The target is a bacterial protein of the TIGR04076 family, possibly a single domain of the full protein. The binder was a 122-residue nanobody, and its site brought together the two ends of the target chain, a helical stretch from the middle and the loops nearby. All the structures and outcomes described here came from model predictions rather than experiments.

Target sequence: MYLSAKTLKIRVYDIKGNCPIYKLNQIFYVKNGYILESDINLCMHSLASIMPYYIALSRGIDPRELNIGDKNNQAYVQCLDPCDKTKGGTVTFEITIENFN

Starting nanobody: QVQLQESGGGLVQAGGSLRLSCAASGTIDFVIKSGWYRQAPGKERELVASISGGGYTDYADSVKGRFTISRDNAKNTVYLQMNSLKPEDTAVYYCAVYALDLDNYLGIIEYWGQGTQVTVSS

Predicted starting complex, target first:
Amino acid sequence: MYLSAKTLKIRVYDIKGNCPIYKLNQIFYVKNGYILESDINLCMHSLASIMPYYIALSRGIDPRELNIGDKNNQAYVQCLDPCDKTKGGTVTFEITIENFN
Amino acid sequence: QVQLQESGGGLVQAGGSLRLSCAASGTIDFVIKSGWYRQAPGKERELVASISGGGYTDYADSVKGRFTISRDNAKNTVYLQMNSLKPEDTAVYYCAVYALDLDNYLGIIEYWGQGTQVTVSS
């Protein structure tokens, strides 16, 4: 029986306000359960929002059991930018657990 | 070590019902999800229904409203109730259980049954 963590595909799902880093539909990945793979610059505030969940999600834990999604393979996390105070953007990421249907 | 065994398949007329059972030969700890998959000749294996460790269920669009997945933890058994069967439901049905592997970087262990044939005649 082959054992592996699943790839997480992380997509910029929504941006409220003005984000200097991200554009809608940009994608990056967590591979092998711990490797961050990206062709784009990543904002540290937004990565903080992903950190609590990537281990569980990459092991197939259902996003509904983590209270961050409404389907078995898609989770949503929002960056920690307090928009009203920083005049910045609030980015929501869609995290898909690949090949775990 | 632990093995899954499906039962309850067979030949049934369209409109009929079958109940599939998937019994584990022992306890599987830290189950992430269990599911039923099917494969018709010449097609890829597809998800039919799944139930998460916390009880969330999901169904393929083609079976919603007709099939129900359930679990009996005391018996280490997962069920698929199939109602209003159609000829396009004909396939080999496989049970799978996915669990955390606590000893190996918290990976995923997959358990698969050998499959049970379901044939729906028109």

Residues are numbered sequentially along each chain, not by an antibody scheme. At the start, the nanobody's CDR1 lay against target G60, I61 and F100, and its framework met target N101. CDR2 faced target D62, R64, E65 and N72, while CDR3 reached R59 and the N-terminal segment. Each variant made one change to the best design so far, the incumbent, and was judged against it.

Modeling suggested that, upon changing I to N at position 108 in CDR3, the binder retained its affinity. Isoleucine had rested against target K6, R59 and F100. Asparagine traded that packing for hydrogen bonds to R59 and a backbone pairing with target L3, while CDR1 lost some of its hold on G60 and F100. The gains and losses seem to have cancelled, and the starting design stayed.

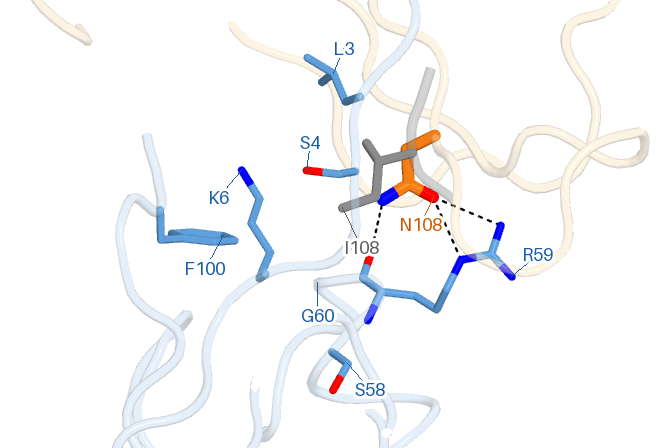
I to N at position 108, with the old side chain gray, the new one orange and target residues, including L3, K6, R59 and F100, blue. In every panel, a dashed line is a polar contact in that particular model; only those that persist from model to model count as bonds in the text.

Changing K to P at position 33 in CDR1 was predicted to weaken binding severely. Lysine had lain against target F100 and hydrogen-bonded to its backbone, and with proline no reliable pose emerged. Proline has neither the reach nor a hydrogen bond donor, and it restricts the backbone, any of which could have mattered.

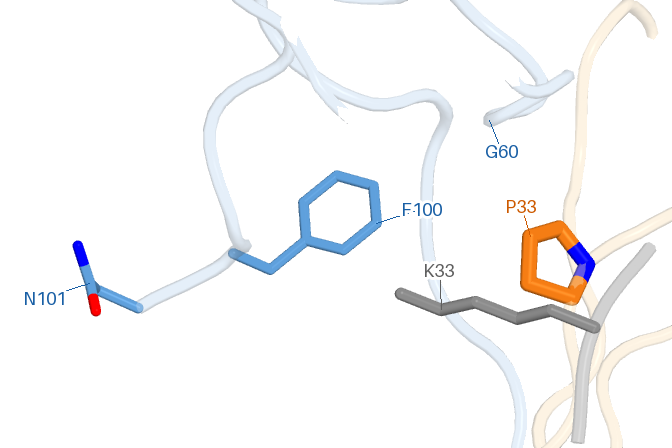
K to P at position 33, beside target G60, F100 and N101.

The variant with I to M at position 108 was expected to gain affinity. Methionine kept isoleucine's contacts with target K6, R59 and F100, and added both packing and a backbone pairing with L3. Binder Y98 also reached L3, and the backbones of binder D101 and N104 bonded to R59. A longer, flexible, unbranched side chain probably suited a space bordered by leucine, phenylalanine and the carbon stems of basic residues. This variant became the incumbent.

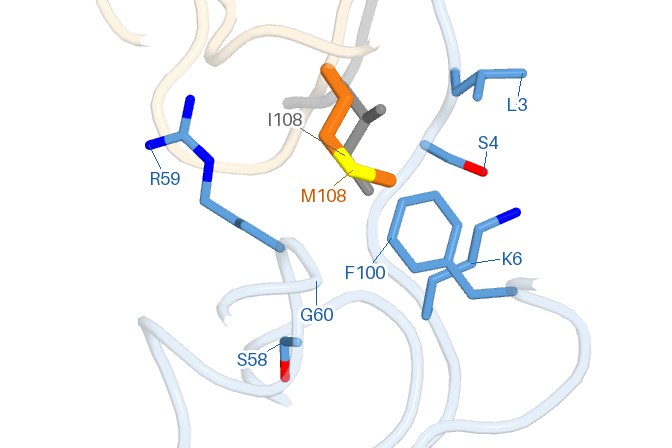
I to M at position 108, among target L3, K6, R59 and F100.

The same change in CDR1, I to M at position 32, lowered the modeled affinity. Isoleucine had touched target G60, I61 and F100, whereas methionine held only I61, and several CDR3 backbone bonds to R59 disappeared. The compact, branched shape apparently fitted this patch better, so I32 stayed.

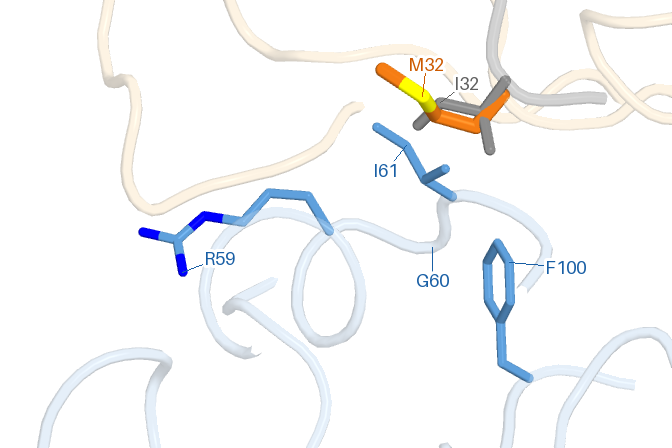
I to M at position 32, near target G60, I61 and F100.

With L to Y at position 106 in CDR3, binding was predicted to persist about unchanged. Both residues paired backbones with target A5 and leaned on target G33 and Y34. The larger ring found no new partner, and the change was not kept.

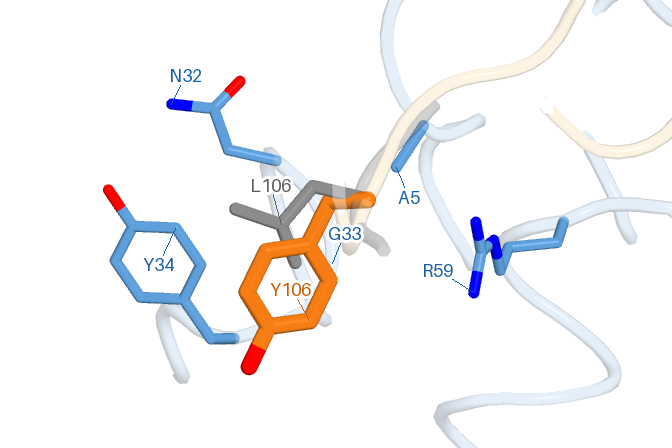
L to Y at position 106, near target A5, G33 and Y34.

The variant with S to E at position 52 in CDR2 was expected to lose a great deal of affinity. Serine had sat against target D62 and hydrogen-bonded to target E65. Glutamate gave no credible complex, plausibly because it pushed a larger, negatively charged group toward those acidic side chains.

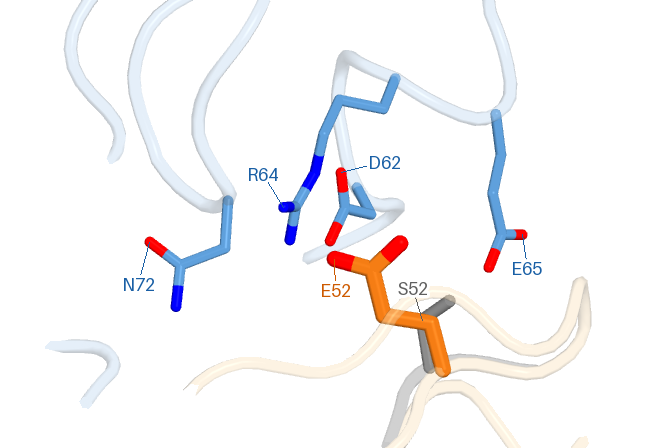
S to E at position 52, laid onto the earlier design's pose near target D62, R64 and E65.

Modeling suggested that changing D to L at position 58 in CDR2 cost the binder affinity. Aspartate had been in a mixed setting, touching target N72 and forming a salt bridge with R64, but lying close to the like charge of D62. Leucine only grazed target N72 and N101, and CDR3's contacts shifted. It removed the repulsion but offered no polar bond in place of the salt bridge, which may explain the loss.

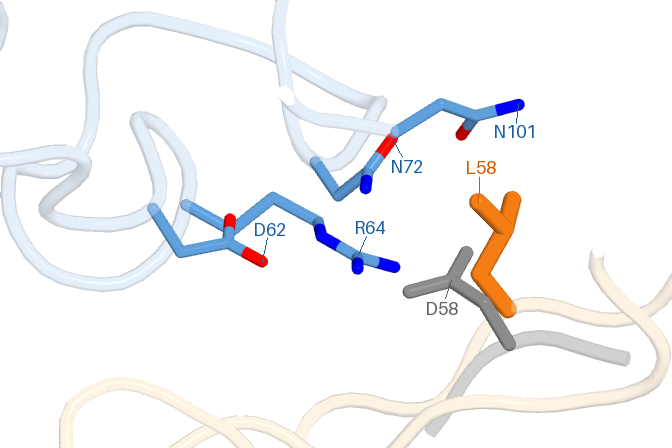
D to L at position 58, near target D62, R64, N72 and N101.

When E was changed to R at position 110 in CDR3, predicted binding stayed about level. Either residue paired backbones with target M1 and rested on L3, so the sign of the charge seemed to matter little. The CDR3 backbone bonds to R59 that vanished with M32 vanished here too, without evident cost, which cautions against blaming them for that earlier loss. The incumbent kept E110.

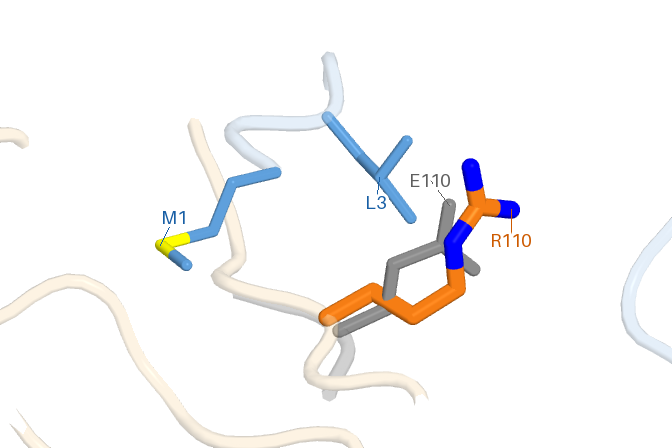
E to R at position 110, beside target M1 and L3.

The variant with D to H at position 58 was predicted to bind more tightly. Histidine gave up the salt bridge with target R64 and escaped the repulsion from D62, as leucine had. Unlike leucine, it stayed packed against N72 and hydrogen-bonded to it, while the backbone of binder T57 picked up R64. Shedding the charge apparently paid off when a well-placed polar contact replaced it. The new incumbent carried H58 and M108.

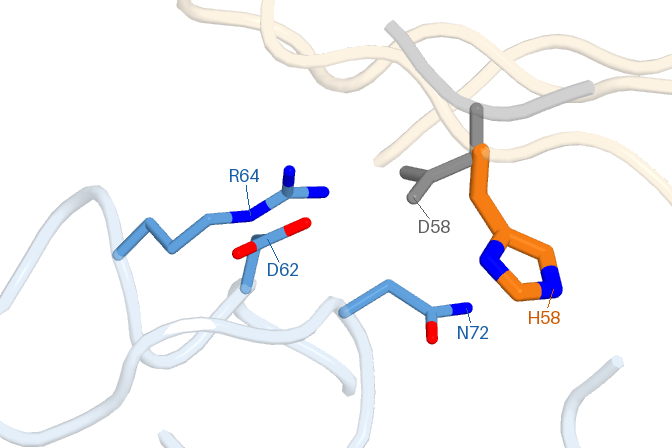
D to H at position 58, near target D62, R64 and N72.

Upon changing M to V at position 108, modeled affinity fell sharply. Of methionine's partners, target L3, K6, R59 and F100, valine touched only R59. The backbone pairing with L3 went too, as did binder Y98's contact with it. Valine is hydrophobic, but it was probably too short to span this space.

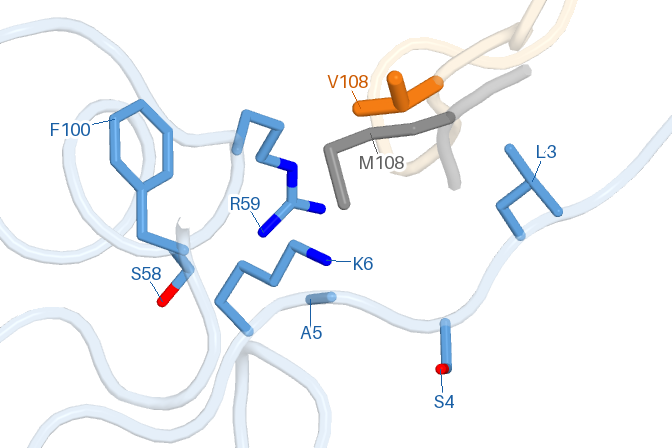
M to V at position 108, among target L3, K6, R59 and F100.

Changing Y to D at position 56 in CDR2 was expected to weaken binding greatly. The tyrosine ring had lain across target R64 and E65, and without it the binder had no dependable placement. Aspartate probably failed to replace that broad surface, and it would have brought another negative charge toward D62 and E65.

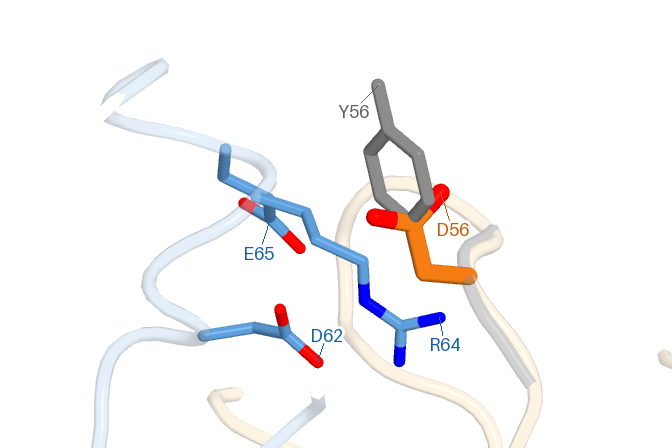
Y to D at position 56, laid onto the earlier design's pose near target D62, R64 and E65.

The variant with E to I at position 110 was predicted to lose affinity. Isoleucine preserved the backbone pairing with target M1 and the contact with L3, but no longer packed against M1. Farther away, framework residue Y37 lost its hold on target N101. Given that arginine had been tolerated, this position may prefer a long, polar side chain.

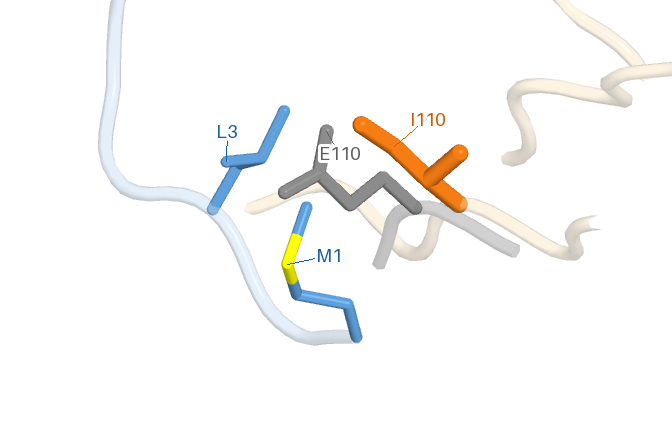
E to I at position 110, beside target M1 and L3.

Modeling suggested that, with H to Q at position 58, the binder lost affinity. Glutamine still touched target N72 but did not reproduce histidine's hydrogen bond. Being polar and uncharged was apparently not enough, and the rigid ring may have aimed its bonding atom better. H58 remained.

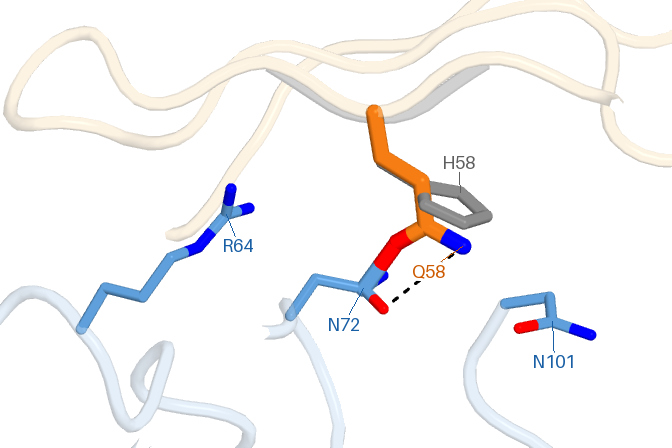
H to Q at position 58, near target R64, N72 and N101.

When Y was changed to T at position 105 in CDR3, binding was expected to hold steady. This residue bonded to target R59 through its backbone, which threonine did as well. The ring seemed dispensable, but removing it brought no advantage, and the incumbent stood.

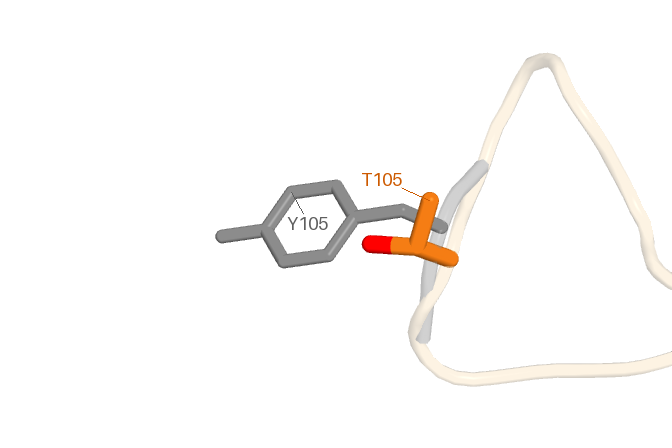
Y to T at position 105, with no target residue close enough to be drawn.

The variant with S to M at position 50 in CDR2 was predicted to bind far more weakly. Serine had only brushed target N72, and methionine only brushed N101. Around it, binder Y37 lost both its hydrogen bond and its packing with N101, and new contacts from binder K33 to N101 and Y105 to target I55 did not compensate. The extra bulk may have disturbed the seating of the target's C-terminus, so a residue can matter even when it makes little contact itself.

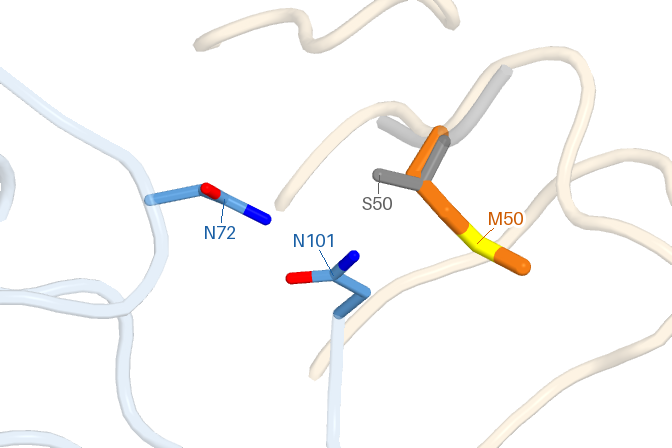
S to M at position 50, near target N72 and N101.

Upon changing E to L at position 110, the computed affinity dropped. Leucine kept all of glutamate's contacts with target M1 and L3, so the local picture did not explain the result. CDR3's contacts shifted and, as with isoleucine, binder Y37 lost its hydrogen bond to target N101. Neither hydrophobic replacement was kept.

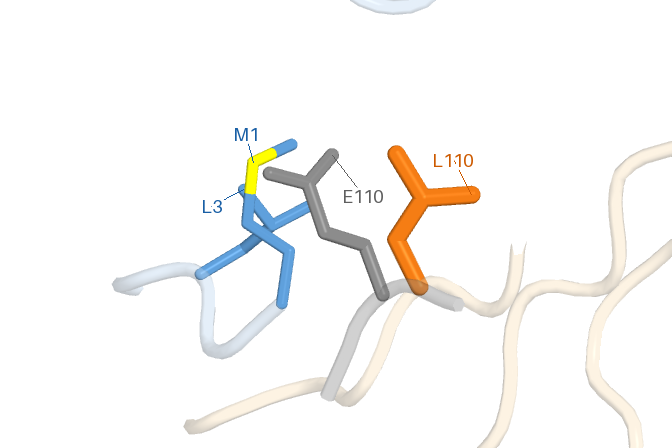
E to L at position 110, beside target M1 and L3.

Changing G to K at position 107 in CDR3 was predicted to strengthen binding. Glycine had scarcely reached target L3, whereas lysine lay against target Y2, and binder D101 and N104 formed hydrogen bonds to Y2 as well. The backbone bond to R59 passed from binder Y105 to L106, which let go of target Y34. Lysine's long carbon stem suits an aromatic ring, and the gain probably came from gathering the loop around Y2. K107 joined H58 and M108 in the incumbent.

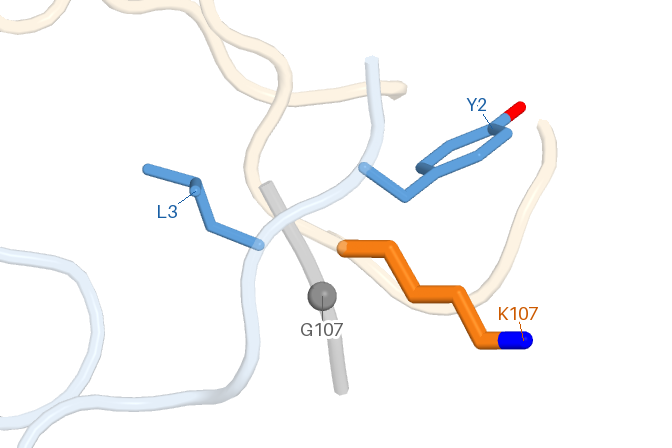
G to K at position 107, beside target Y2 and L3.

The variant with M to S at position 108 was expected to lose much of its affinity. Serine kept the backbone pairing with target L3 but none of methionine's packing. Binder I32 and Y98 also came away from F100, and Y37 lost its bond to N101. The backbone pairing alone was evidently insufficient, and the side chain here may help hold the neighboring contacts in place.

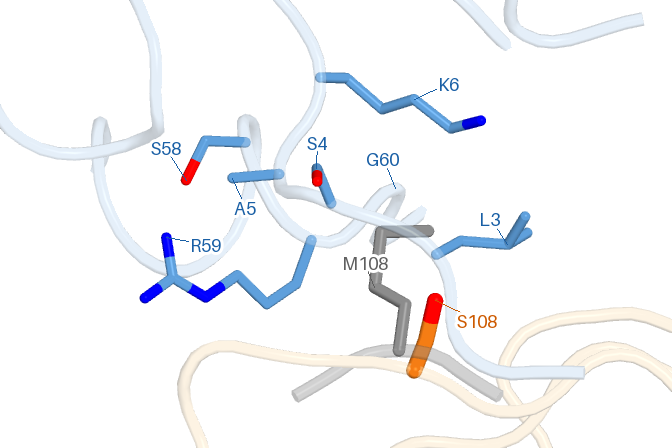
M to S at position 108, near target L3, K6 and R59.

The best design overall therefore combined I to M at position 108, D to H at position 58 and G to K at position 107. It was predicted to bind far better than the starting nanobody, and its interface was modeled with confidence.

Final nanobody: QVQLQESGGGLVQAGGSLRLSCAASGTIDFVIKSGWYRQAPGKERELVASISGGGYTHYADSVKGRFTISRDNAKNTVYLQMNSLKPEDTAVYYCAVYALDLDNYLKMIEYWGQGTQVTVSS

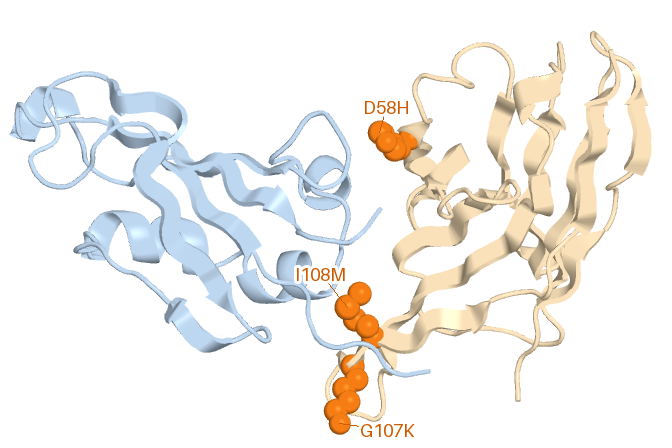
The final complex, with the target pale blue, the binder pale orange and the side chains that differ from the start as orange spheres.

For this target, the predictions favor a CDR3 that pairs with the N-terminal backbone and packs side chains around it. Binder position 108 did best with methionine, which spanned target L3, K6, R59 and F100. Isoleucine and the hydrogen-bonding asparagine were workable, while the smaller valine and serine fared very poorly. Position 107 benefited from lysine against target Y2. Position 110 accepted long side chains of either charge but disfavored isoleucine and leucine, and positions 105 and 106 tolerated the substitutions tried.

Around the target's C-terminus, the predictions favor a branched I32 and a long K33 against F100, with a small residue at 50 and Y37 holding target N101. Along the stretch from target D62 to N72, they favor a small hydrogen-bonding residue at 52, an aromatic ring at 56 and histidine at 58 to bond with N72. They argue against proline at 33, bulk at 50 and acidic side chains facing target D62 and E65.